# Side-chain swaps in a nanobody directed at a zinicin-like metallopeptidase

The surface covered by the nanobody, on a zinicin-like metallopeptidase from Eubacteriales, comprised a helical face, neighbouring strands and two loops. All structures and outcomes were computed, so each verdict rested on prediction rather than experiment.

Target sequence: MNAFPDEERFTQILTECADELPDGLFDQLNLGIHVSPMVRTSEASQPQQALYVLGEYRKDAMGRSIVIYYGSFARLFSHLSEEALRSRMRETLRHELRHHLEHQGGEYDLEWEDHLQMEEYRARLQKK

Starting binder: QVQLQESGGGLVQAGGSLRLTCALSERFRGASWTGWFRQPPGKEREFVASLGRSLRTTHYTDSVKGRFTISRDNAENTLYLQMNSLKTEDTAVYYCAAEVVTYDDGDGPTDYWGQGTQVTVSS

Here is the predicted structure of the unmutated complex.
């Protein structure tokens, strides 16, 4: 029934997804998380088969950031319910955060692995 | 052409305060983040503070937390760094920086720097 969320609502949902995670996983993400209105396609895209980029982890001399592409979500998932959309946004954020943790070393890898195992357990209970 | 212009640097005694100003050209109204970096004498440029747009927006390096405050005036398109309780180790050239996403499909964001302003803290 609901229309695809506007950028403000999308950002609120993404904030809720980020708040599900321990704050320490975001340590040294000094340039923050940006919700971009742009549609981003992969260089592997073909004219008849766009491959949309949903998120990106960036590391450069200025620091580290995550970008989540609202425009790509709108193109790809405009048909989903808000709950299904939230699930895809959660997956995308966590994927990008994994890249951040891989650049920071093993302590966060173990915490992340523990978190993933608990999420898989919860998913199996819901699927029941 | 200068697109980020810092001002407000100078000589100050330890314990004093300075306010740095960065004038941003109009292209930076949509910047993903804006921030401040510094280069102490004989050291590499280091992060000081940043403001983002969406979430997890404000960051400070540990050595300046509680003493420095980053802020932005969107009407004047100006970024500030309020520096209080200054220490001699804060002596550095301070740079304003920002990111603007300019792309065709497939291009990434572009980072921009100012020319820097000298802050010297004497004991």

Residues were numbered sequentially along each chain, not by an antibody scheme. Each candidate carried one swap in the binder and was compared with the parent, the best design up to that point.

(1) With L to F at position 55, the binder's predicted hold on the target loosened greatly. In CDR2, L55 had rested against target L14, T15 and I33, sharing a backbone hydrogen bond with I33. The candidate could not be placed reliably, perhaps because the ring was too bulky.

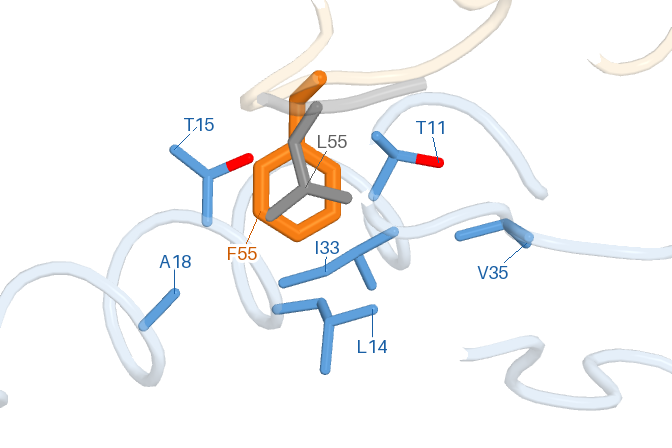
L to F at position 55, with the old side chain gray, the new one orange, and target residues including L14, T15 and I33 blue. Here and below, any dashes link polar atoms that lie close in one sampled model; some don't hold up in repeat predictions, and the text doesn't count them.

(2) For V to E at position 101, the predicted outcome was a large gain of affinity. This CDR3 valine had lacked a steady partner, whereas glutamate formed a salt bridge with target R58, the likely source of the gain. Binder Y103 also acquired contacts with target R40 and R58. This candidate became the parent.

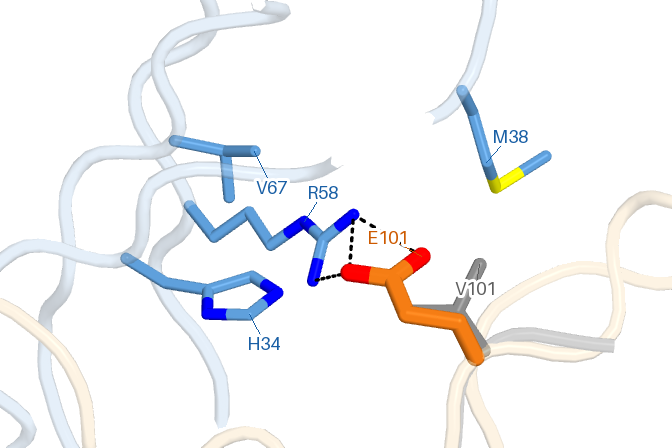
V to E at position 101, with target H34, M38 and R58.

(3) Were the binder to take on W to V at position 33, the expected result would be improved binding. The smaller CDR1 residue kept target L31 but gave up M62. Binder A97 and W113 gained target M62 and A61 respectively, suggesting that this loop had found room to settle, although binder R56 lost target D19 and I33. The swap was carried forward.

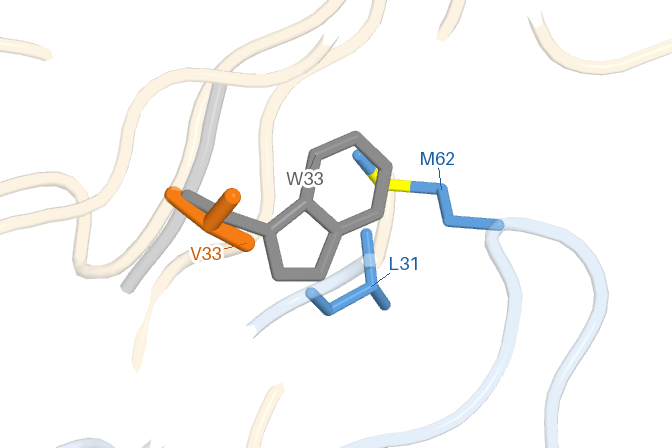
W to V at position 33, with target L31 and M62.

(4) S to M at position 54 sharply weakened modelled binding. The CDR2 serine had lain against target H34 and V35, hydrogen bonding to the V35 backbone. Methionine, longer and without a hydroxyl, could not supply that bond, and no dependable complex emerged.

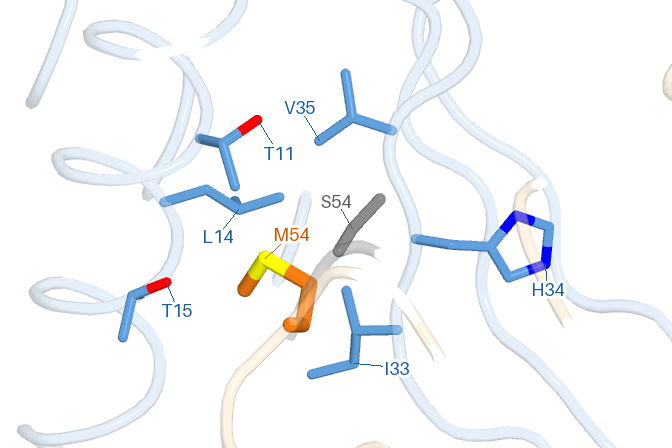
S to M at position 54, with target I33, H34 and V35.

(5) With D to S at position 107, the computed hold was essentially unchanged. The CDR3 aspartate had sat near the like charge of target E43, while serine made no lasting contact. Removing that repulsion apparently mattered little, and the parent was retained.

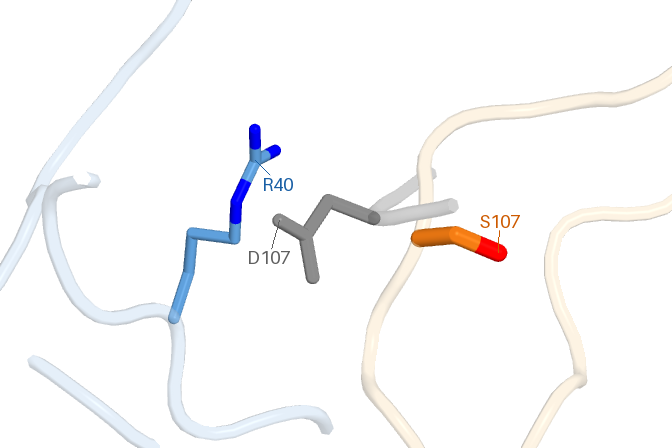
D to S at position 107, with target R40.

(6) For S to R at position 50, the prediction was a large loss of affinity. In CDR2, S50 had hydrogen bonded to the backbone of target N30. Arginine left the binder's placement uncertain, plausibly because a long, charged side chain could not fit against that loop.

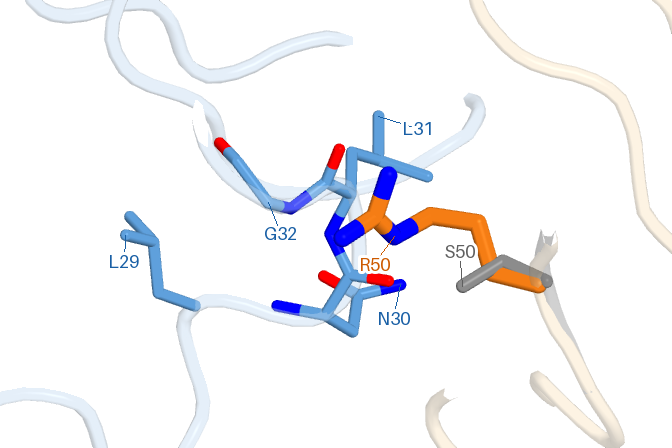
S to R at position 50, laid onto the parent's pose, with target L29, N30 and L31.

(7) Had the binder taken on S to G at position 50, weaker binding would have been expected. Glycine only grazed target N30, and both position 50 and binder H59 lost their hydrogen bonds to its backbone. A salt bridge gained between binder R56 and target D19 seemingly did not compensate.

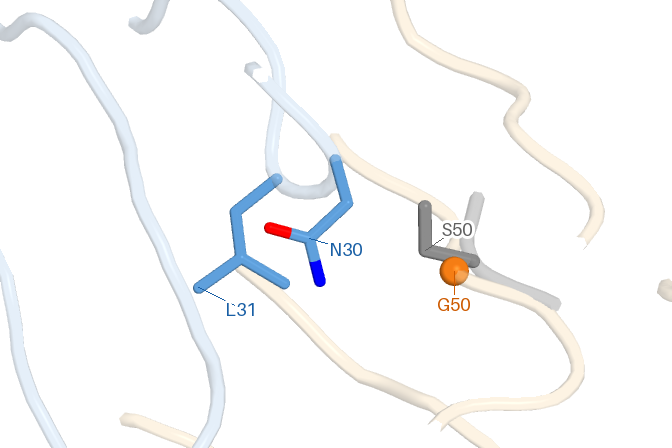
S to G at position 50, with target N30 and L31.

(8) P to W at position 109 had no appreciable effect on predicted binding. The CDR3 proline had touched target R58; tryptophan added target H34 and V67 and a hydrogen bond to Y69. The contacts did not explain why this wider footprint brought no benefit, and the swap was not kept.

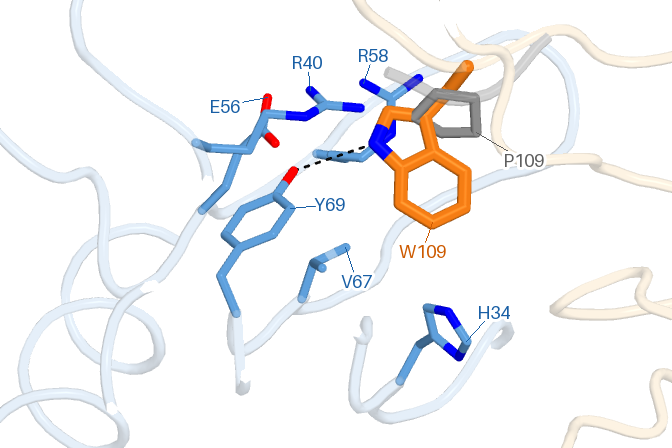
P to W at position 109, with target H34, R58, V67 and Y69.

(9) With E to K at position 101, the modelled hold slackened severely. In this parent the glutamate lay against target M38, and in an earlier model it had paired with R58. Lysine gave no trustworthy arrangement, possibly because that target arginine repelled it.

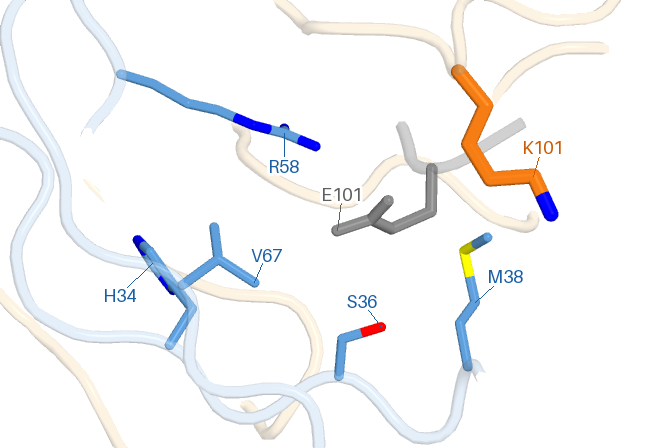
E to K at position 101, with target H34, M38 and R58.

(10) For E to R at position 99, the computed outcome was a gain of affinity. The CDR3 glutamate had been close to the like charge of target D60. Arginine formed a salt bridge there and leaned on target M62, which apparently outweighed its own proximity to target R58. Among other shifts, binder R56 regained target D19 and I33. This candidate became the parent.

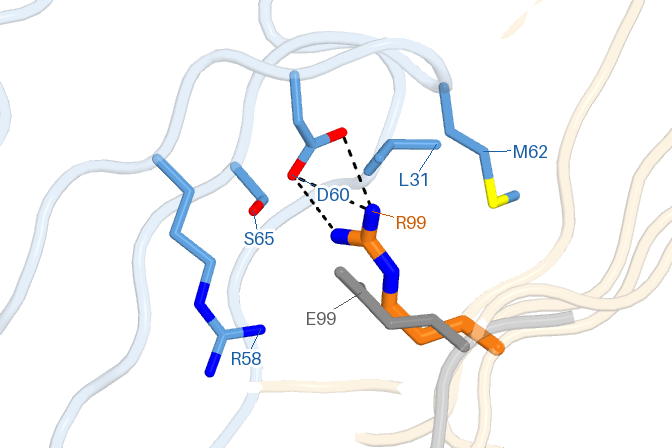
E to R at position 99, with target R58, D60 and M62.

(11) Were the binder to adopt R to L at position 99, a loss of binding would be expected. Leucine preserved the contact with target M62 but could not pair with D60, suggesting that nonpolar packing alone did not replace the charge.

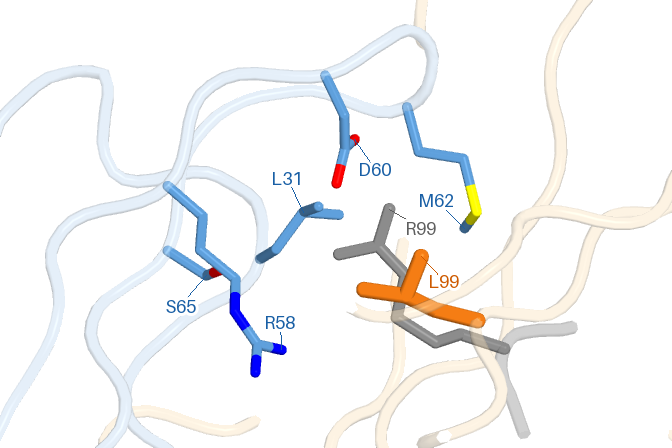
R to L at position 99, with target R58, D60 and M62.

(12) P to E at position 109 left predicted binding much the same. Like proline, glutamate lay against target R58, and it added a salt bridge. Binder E101, however, lost its own bridge to that arginine and hydrogen bonded to target H34 and S36. One ion pair seemingly replaced another, and the parent stood.

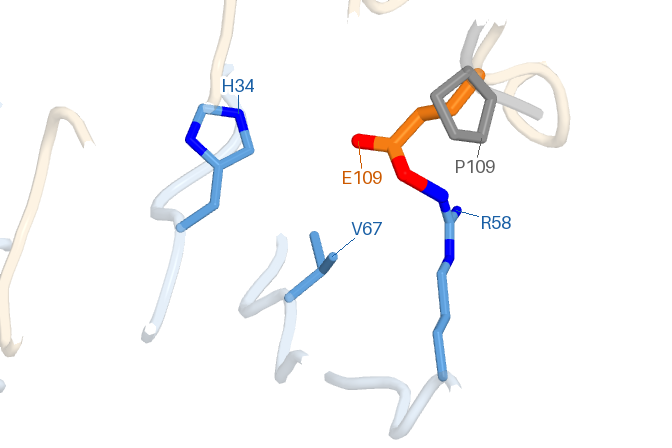
P to E at position 109, with target H34, R58 and V67.

(13) With S to M at position 54, now in the parent bearing R99, the predicted hold loosened. Methionine still met target H34 and V35 but lacked serine's hydrogen bond to the V35 backbone, a probable cause. Binder S32 also lost target H34, and binder H59 its bond to target N30.

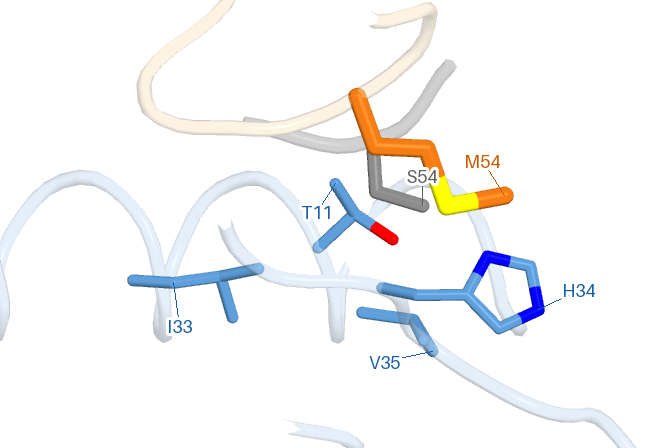
S to M at position 54, with target T11, H34 and V35.

(14) For R to N at position 56, the prediction was little change in affinity. The CDR2 arginine had formed salt bridges with target D19 and D23 and touched F26 and I33, whereas asparagine met only G32 and I33. Those bridges may have contributed little, as is common for exposed ion pairs. The parent was kept.

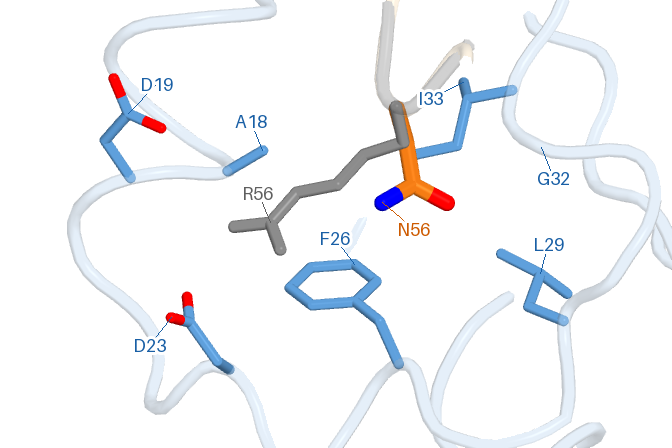
R to N at position 56, with target D19, D23, F26 and I33.

(15) Were this parent to take on S to G at position 50, about the same binding would be expected. Glycine again only brushed target N30, and the bonds from binder S50 and H59 to its backbone disappeared. The contacts did not reveal why the loss was tolerated this time. The swap was not carried forward.

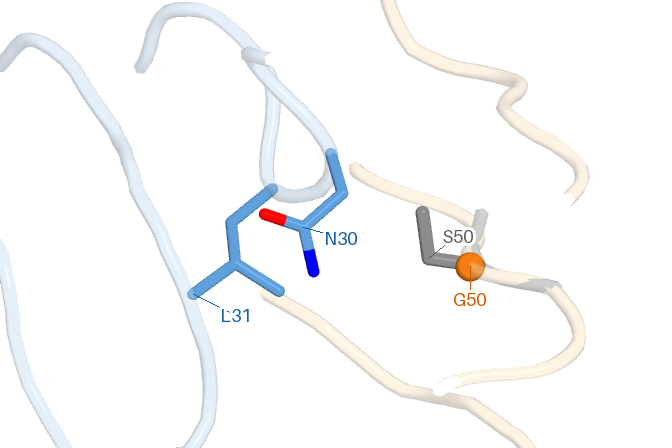
S to G at position 50, with target N30 and L31.

The best design combined V to E at position 101, W to V at position 33 and E to R at position 99. Its interface was modelled with confidence, and its predicted binding was far better than that of the starting binder.

Final binder: QVQLQESGGGLVQAGGSLRLTCALSERFRGASVTGWFRQPPGKEREFVASLGRSLRTTHYTDSVKGRFTISRDNAENTLYLQMNSLKTEDTAVYYCAARVETYDDGDGPTDYWGQGTQVTVSS

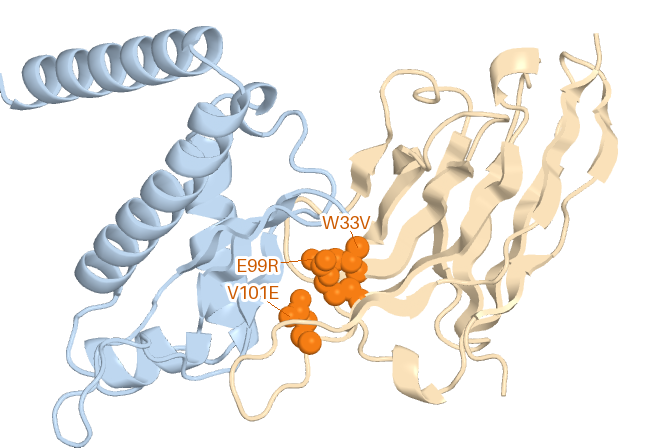
The whole final complex, with the target pale blue, the binder pale orange and side chains differing from the start as orange spheres.

Overall, the predictions favoured a CDR2 fitted closely to the target backbone from N30 to V35, with small hydrogen-bonding serines at binder positions 50 and 54 and leucine at 55. They preferred valine to tryptophan at 33 and, in CDR3, a negative charge at 101 near target R58 and a positive one at 99 near target D60. Binder positions 56, 107 and 109 tolerated the swaps tried without benefit. The predictions argued against extra bulk at 50, 54 or 55, lysine at 101 and leucine at 99, while glycine at 50 was at best neutral.